# Designing an antibody Fv against a bacterial cytidine deaminase

The starting design was an antibody Fv, with heavy (HC) and light (LC) variable domains, modelled against a bacterial cytidine deaminase. All structures and binding effects here are computed, so experiments might show something different.

Target: MKALNIQIAIKIYEYEELSAADRELIDAACQATHRSYAPYSHFSVGAAARLSDNTIVTGTNQENAAYPSGLCAERTTLFYANSQYPGQAVETLAIAARNECGEFLEEPIPPCGACRQVMLETEKRFKRPMRVLLFGKTGIYELGSVGALLPLSFDASSML

Starting design: VH: QVQLVQSGPEVKKPGTSMKISCKASGFTSTFYSIQWVRQARGQRLEWIGWIDYQWGLTNYAQKFQERVTITRDMSTSTAYMELSSLRSEDTAVYYCAARINRRELKEYWGQGTLVTVSS VL: DIQMTQSPSSLSASVGDRVTITCRASQSVLSALNWYQQKPGRAPKLLIYAASNLLSGVPSRFSGSGSGTDFTLTISSLQPEDFATYYCQQRLNGYGTFGQGTKLEIK

This is the structural model for those sequences.
Amino acid sequence: MKALNIQIAIKIYEYEELSAADRELIDAACQATHRSYAPYSHFSVGAAARLSDNTIVTGTNQENAAYPSGLCAERTTLFYANSQYPGQAVETLAIAARNECGEFLEEPIPPCGACRQVMLETEKRFKRPMRVLLFGKTGIYELGSVGALLPLSFDASSML
Amino acid sequence: QVQLVQSGPEVKKPGTSMKISCKASGFTSTFYSIQWVRQARGQRLEWIGWIDYQWGLTNYAQKFQERVTITRDMSTSTAYMELSSLRSEDTAVYYCAARINRRELKEYWGQGTLVTVSS
Amino acid sequence: DIQMTQSPSSLSASVGDRVTITCRASQSVLSALNWYQQKPGRAPKLLIYAASNLLSGVPSRFSGSGSGTDFTLTISSLQPEDFATYYCQQRLNGYGTFGQGTKLEIK
């Protein structure tokens, strides 16, 4: 029997400890949550991506009565960024959520599995890490790459 | 100690506006929200609106949407509620209340501000 | 705006009684419902949030239940300090509509 141990480093910041650039991105994600379309869950998610040329793109969850036709904030943001700015890497993605009462979450909620796979594809496309910032009122989680969210992941190298 | 202190009573003429301050002290975080609620003598509580203190996002009750503006000044830890085009039926005690959740939910209410609108 | 209707509008009860107050929303508010207690001349006091969660320091004789459109506040054994007016408040999507209140009086 052999054990494989994977260590995942997560840095937790107070909001006041964030760099100006990271604070700007978190603020954009938080402000984006008010543009969510979530009449079914009432769970409002905003995402903000900083691209390699410093462009900021935001997106929100867009729900659908036929649930599989909905799209999460992360995918809305990344699909738009990749479509509009195909030559620009996504350097940092910030994610924030408000619960059904319109309050930001105490602890961050990480992306769902489908969103993690799209984030990984975006990271691998430009061959450099995408930092991920997850907003919570008690602290902001930073992951240095998408690989930290998706160990033993599937990507194009898995098809070779 | 955590508290909210509101500005003092006001007497106003119809057609004018009023602006109430709500100063927060003792708060260790900027991640709180403030709701504004009024109550006329002998009447129900009436929700006016809400502000997310950190980012300034607001929601207003439909009844007040055209007349109310809620703001905050982070440098003085103060939120404001301004109500324009005052009418006699706007006579009430106005409250601010802050919700803080840090391991344990707590809600703090200001002392109330009496606004009297009379000709 | 979502309308909140409380029942009854007033209620007389004795110390030791079990009291139930109901609140109905005009559309689903999920579990985004608060209960407040207010005594004359005082600011309201939050008792219960998210339909069923007691605030710290609120006596365990208070409980809340329900989801969607129908909610209940229960006081299992009334104490002298419980005579007050009780309000429900919906909080869906960051709004805050109150019910009309239920006045609980000593019999």

Numbering runs sequentially along each chain, and binder residues carry the prefix HC or LC.

HC W55, in CDR-H2, lay against target D27, C30 and Q31 on a helix, as well as F104 and F135, and hydrogen-bonded to D27. Nearby, HC L57 met target H34, HC Q54 hydrogen-bonded to Y15, and HC F31 rested against Y15, F135 and K137. CDR-L1 and CDR-L3 engaged the target loop residues H42, E100 and C101, partly through backbone hydrogen bonds.

## 1. LC N93L

LC N93, in CDR-L3, hydrogen-bonded to target H42 and paired its backbone with that of E100. With leucine in its place, predicted affinity was far lower, and the starting design was kept.

The mutant could not be placed reliably on the target. Leucine's branched, nonpolar side chain may have fitted this polar spot poorly, but there were no dependable contacts to confirm that.

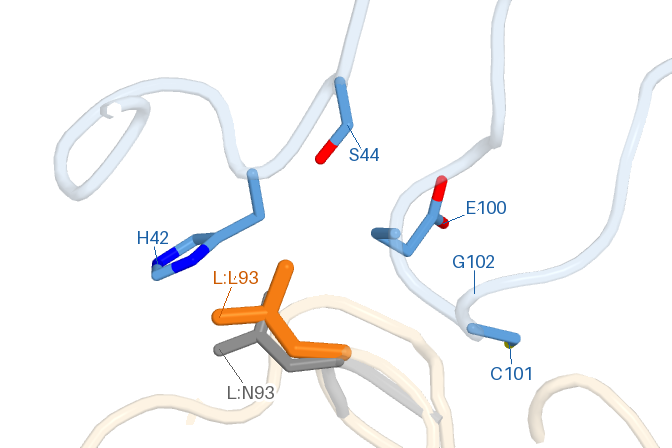
LC N93L near target H42, E100 and C101, with the old side chain in gray, the new one in orange and target residues in blue. These views use one predicted model apiece and draw its polar contacts as dashes; the discussion ignores those that don't recur across predictions.

## 2. LC N93G

The same asparagine, with its bonds to target H42 and E100, was next changed to glycine. Predicted affinity was higher, making this the best design so far.

The backbone bond to target E100 survived, while the bond to H42 disappeared and was evidently dispensable. Glycine's flexibility may have helped the loop settle against the target backbone.

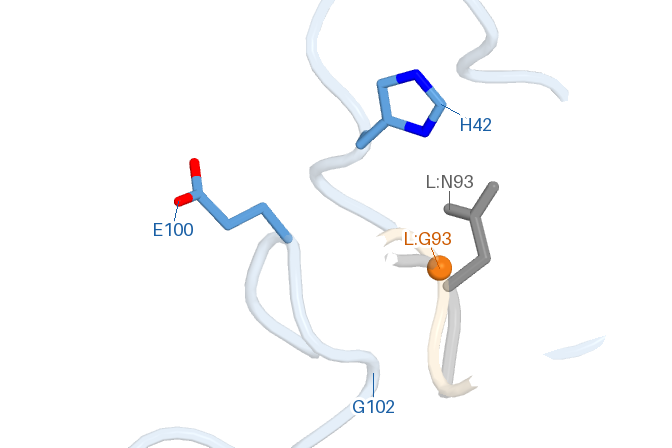
LC N93G beside target H42, E100 and G102.

## 3. HC T30R and HC D52E

HC T30, in CDR-H1, had no consistent target contact, and HC D52, in CDR-H2, only grazed target F104. Changing them to arginine and glutamate raised predicted affinity, and both mutations were carried forward.

HC R30 lay along target Y15 and formed a salt bridge with E16, while HC E52 made fuller contact with F104. Target E103 traded HC R99 for a hydrogen bond with HC S33 and a salt bridge with LC R91. Longer reach plausibly helped at either site, but the two effects could not be separated.

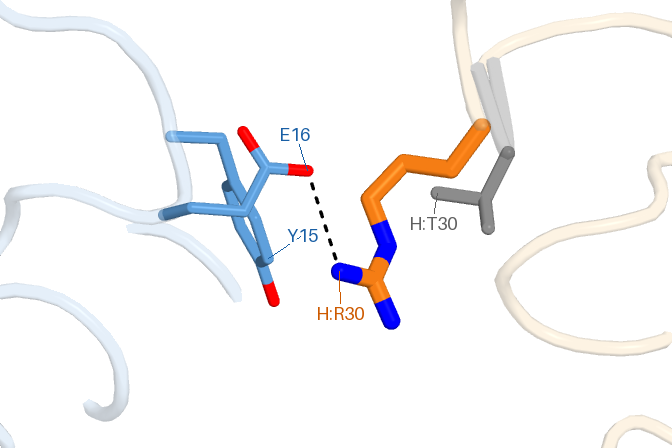
HC T30R with target Y15 and E16.

## 4. LC A32V

LC A32, in CDR-L1, sat against target E100. The valine mutant had higher predicted affinity and became the best design so far.

Valine touched both target E100 and C101, suggesting that its extra methyl groups filled space beside the loop. HC R30 gained packing with target E16, and HC L57 with F104. The improvement came despite LC R91 loosening from target C101 and losing its bridge to E103, and HC N101 easing away from E106.

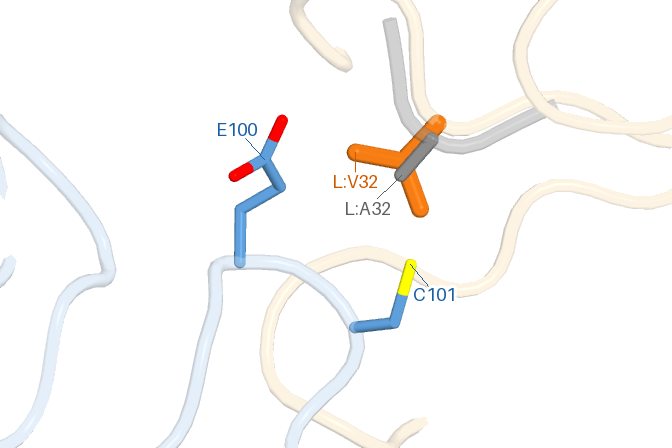
LC A32V next to target E100 and C101.

## 5. HC W55N and LC G94Q

HC W55 covered target D27, C30, Q31, F104 and F135, and LC G94, in CDR-L3, made a backbone hydrogen bond with C101. When they became asparagine and glutamine, predicted affinity fell sharply. Neither mutation was kept.

No trustworthy bound arrangement emerged. Asparagine cannot supply the broad surface of an indole ring, and glutamine may have disturbed the backbone pairing, so either or both could have been responsible.

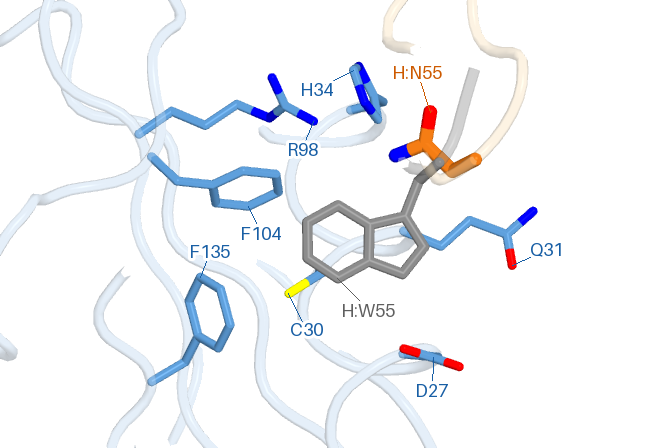
HC W55N with target residues including D27, C30, Q31, F104 and F135.

## 6. HC N101K

HC N101, in CDR-H3, made only glancing contact with target E106. Lysine left predicted affinity essentially unchanged, so asparagine stayed.

The lysine also just brushed target E106, without forming a salt bridge. An opposite charge nearby probably offers little unless the groups can meet.

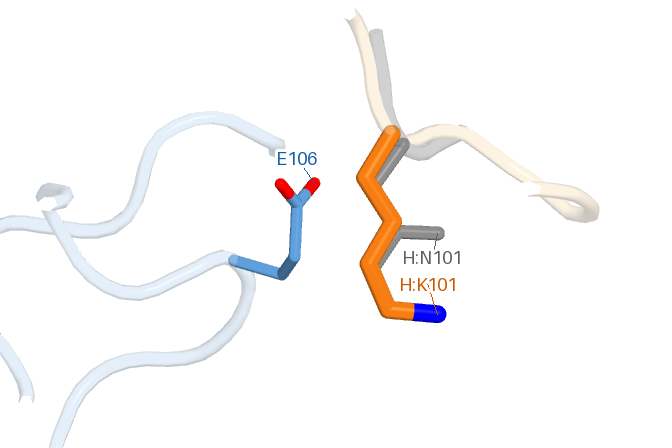
HC N101K near target E106.

## 7. LC G94N

LC G94, the backbone partner of target C101, was now changed alone, to asparagine. This mutant's predicted affinity was lower, and it was set aside.

Asparagine touched target G102, but the bond to C101 was gone. A side chain here may have pushed the two backbones out of alignment.

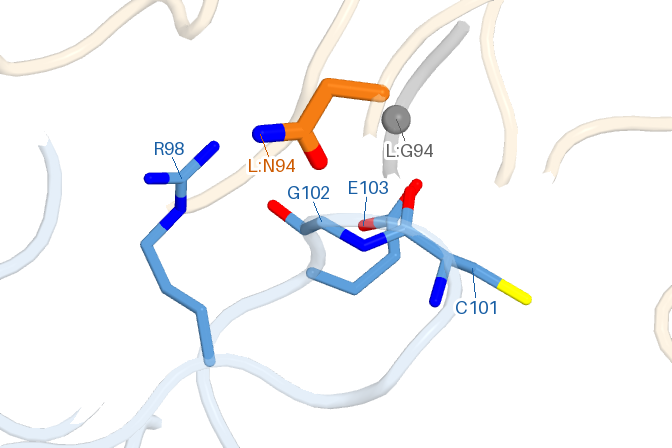
LC G94N among target R98, C101, G102 and E103.

## 8. HC S29Y and HC F31Y

In CDR-H1, HC S29 had no lasting target contact, while HC F31 met target Y15, F135 and K137. Tyrosine at both positions gave higher predicted affinity, and the pair entered the best design so far.

HC Y29 lightly touched target K137, and HC Y31 kept F135 and K137 but left Y15. Further away, target E103 regained its salt bridge with HC R99 and acquired a hydrogen bond with HC N101. The benefit may have been partly indirect, and neither tyrosine could be credited alone.

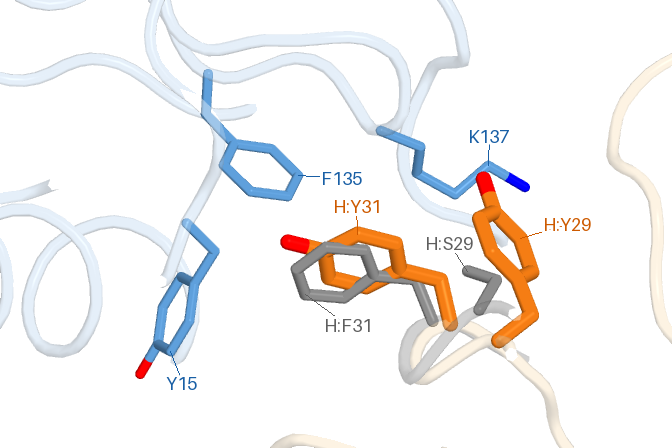
HC F31Y and HC S29Y with target Y15, F135 and K137.

## 9. HC Y31F and LC R91P

HC Y31, against target F135 and K137, reverted to phenylalanine, while LC R91, skimming E100 and C101 from CDR-L3, became proline. Predicted affinity dropped, and both mutations were discarded.

Phenylalanine recovered target Y15, and proline nestled against C101. New hydrogen bonds joined HC Y29 to the target K137 backbone and HC Q54 to Y15. Target E100 gained LC L92 but lost LC L30, and the LC G94 bond to C101 broke. Proline's rigidity might have reshaped CDR-L3, although the lost tyrosine hydroxyl could also have mattered.

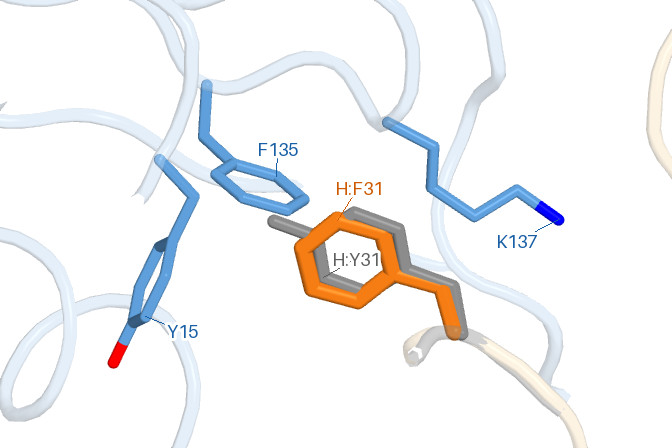
HC Y31F beside target Y15, F135 and K137.

## 10. LC L55Q

LC L55, in CDR-L2, made no persistent contact with the target. Glutamine brought no appreciable change in predicted affinity and was not adopted.

It too stayed clear of the target, which probably explained why added polarity mattered so little.

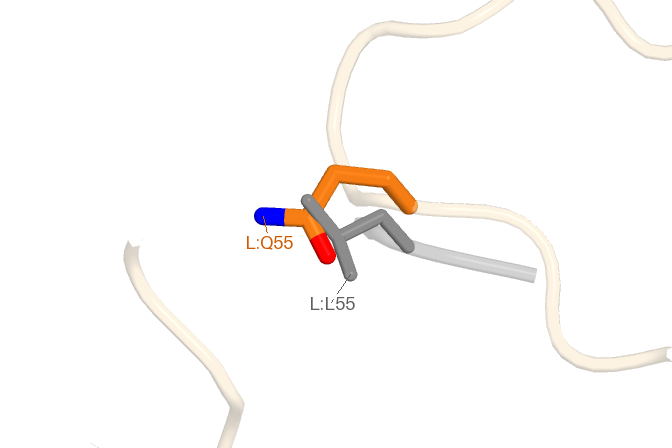
LC L55Q, with no target residue close enough to be drawn.

## 11. LC L30P and LC G94D

LC L30, in CDR-L1, leaned on target H42 and E100, and LC G94 bonded to the C101 backbone. Proline and aspartate in their places lowered predicted affinity, so the best design so far stood.

Proline lost target H42 and scarcely reached E100. Aspartate formed a salt bridge with target R98 but, like asparagine before it, gave up the C101 bond. The new charge pair apparently could not offset the combined losses.

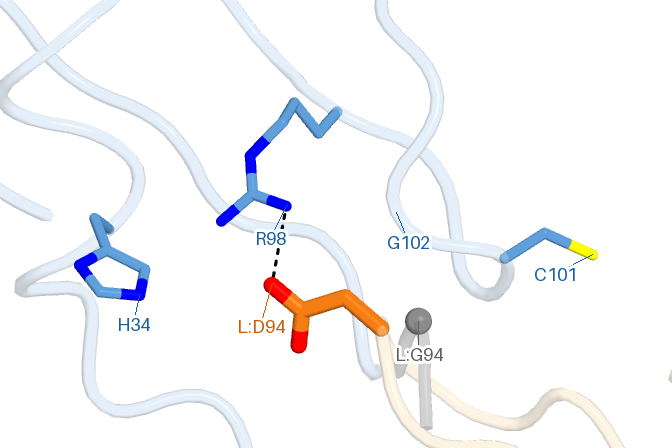
LC G94D with target H34, R98, C101 and G102.

## 12. LC G93F

LC G93 held target E100 through its backbone. With phenylalanine there, predicted affinity was about the same, and glycine was retained.

The backbone bond persisted and the ring met target H42, while LC L92 lost H42 and HC W50 lost G102. These gains and losses may have cancelled. Since a large ring was tolerated, size alone could not explain the earlier leucine result.

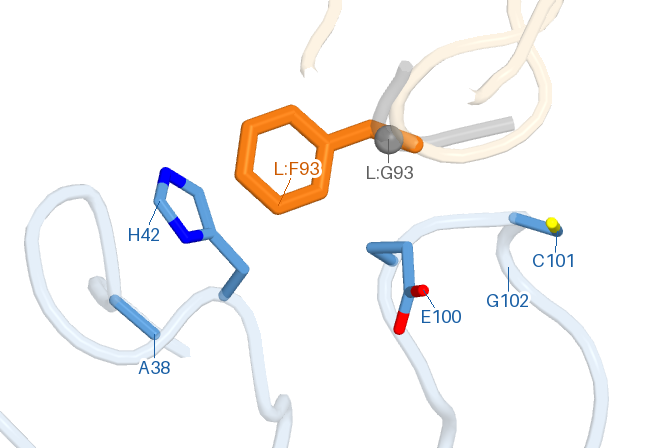
LC G93F near target A38, H42 and E100.

## 13. HC Y29L and LC G93R

HC Y29, at the fringe of target K137, became leucine, and LC G93, bonded to the E100 backbone, became arginine. Much lower predicted affinity followed, and neither mutation went forward.

Leucine made no regular target contact. Arginine kept the backbone bond and touched target H42, much as phenylalanine had. Elsewhere, HC L57 lost target R98, and HC N101 lost its hydrogen bond to E103. These changes did not readily explain so large a drop or show which mutation caused it.

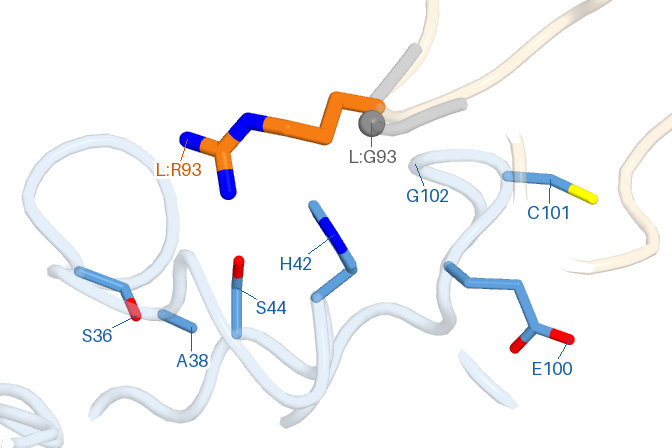
LC G93R with target residues including A38, H42 and E100.

## 14. HC R99H

HC R99, in CDR-H3, formed a salt bridge with target E103. Predicted affinity held roughly level with histidine, and arginine remained.

Histidine hydrogen-bonded to the same glutamate, suggesting that a polar partner could serve without a full positive charge.

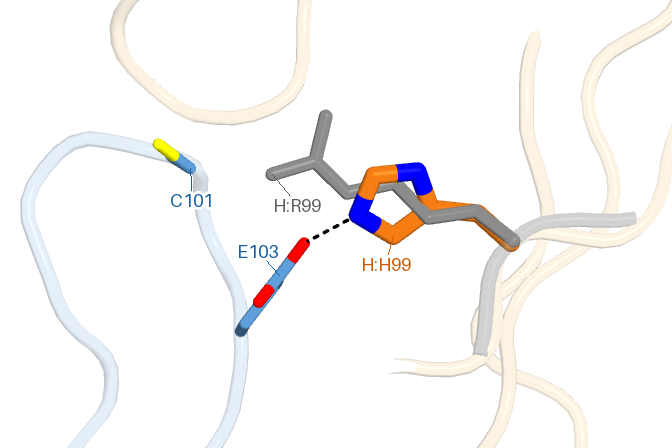
HC R99H beside target C101 and E103.

## The final design

Mutant 8 was the best overall, with a confidently modelled interface and far higher predicted affinity than the start. It carried HC S29Y, T30R, F31Y and D52E, together with LC A32V and N93G.

Final design: VH: QVQLVQSGPEVKKPGTSMKISCKASGFTYRYYSIQWVRQARGQRLEWIGWIEYQWGLTNYAQKFQERVTITRDMSTSTAYMELSSLRSEDTAVYYCAARINRRELKEYWGQGTLVTVSS VL: DIQMTQSPSSLSASVGDRVTITCRASQSVLSVLNWYQQKPGRAPKLLIYAASNLLSGVPSRFSGSGSGTDFTLTISSLQPEDFATYYCQQRLGGYGTFGQGTKLEIK

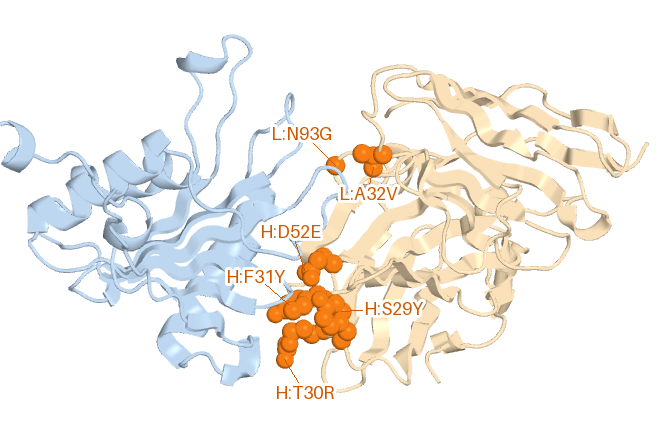
The final complex, with the target in pale blue, the binder in pale orange and side chains that differ from the start as orange spheres.

## What the predictions favored

On the heavy chain, the predictions favored a broad aromatic surface, HC W55, over the target patch of D27, C30, Q31, F104 and F135, with HC L57 and E52 also meeting F104. The preferred design placed arginine at HC 30 toward target Y15 and E16, and an aromatic ring at HC 31 against F135 and K137. Evidence for these choices came from contacts and paired mutations. Target E103 accepted either arginine or histidine at HC 99.

On the light chain, they favored backbone pairing with target E100 and C101, through glycine at LC 94 and glycine or phenylalanine at LC 93. Around it sat nonpolar side chains: valine at LC 32 against the same loop, and leucines at LC 30 and 92 against target H42.

The predictions argued against leucine at LC 93 and against replacing LC G94, even when that added a salt bridge. Shrinking HC W55, placing proline at LC 30 or 91, and combining HC Y29L with LC G93R also warranted caution, though each was tested only within a double mutant.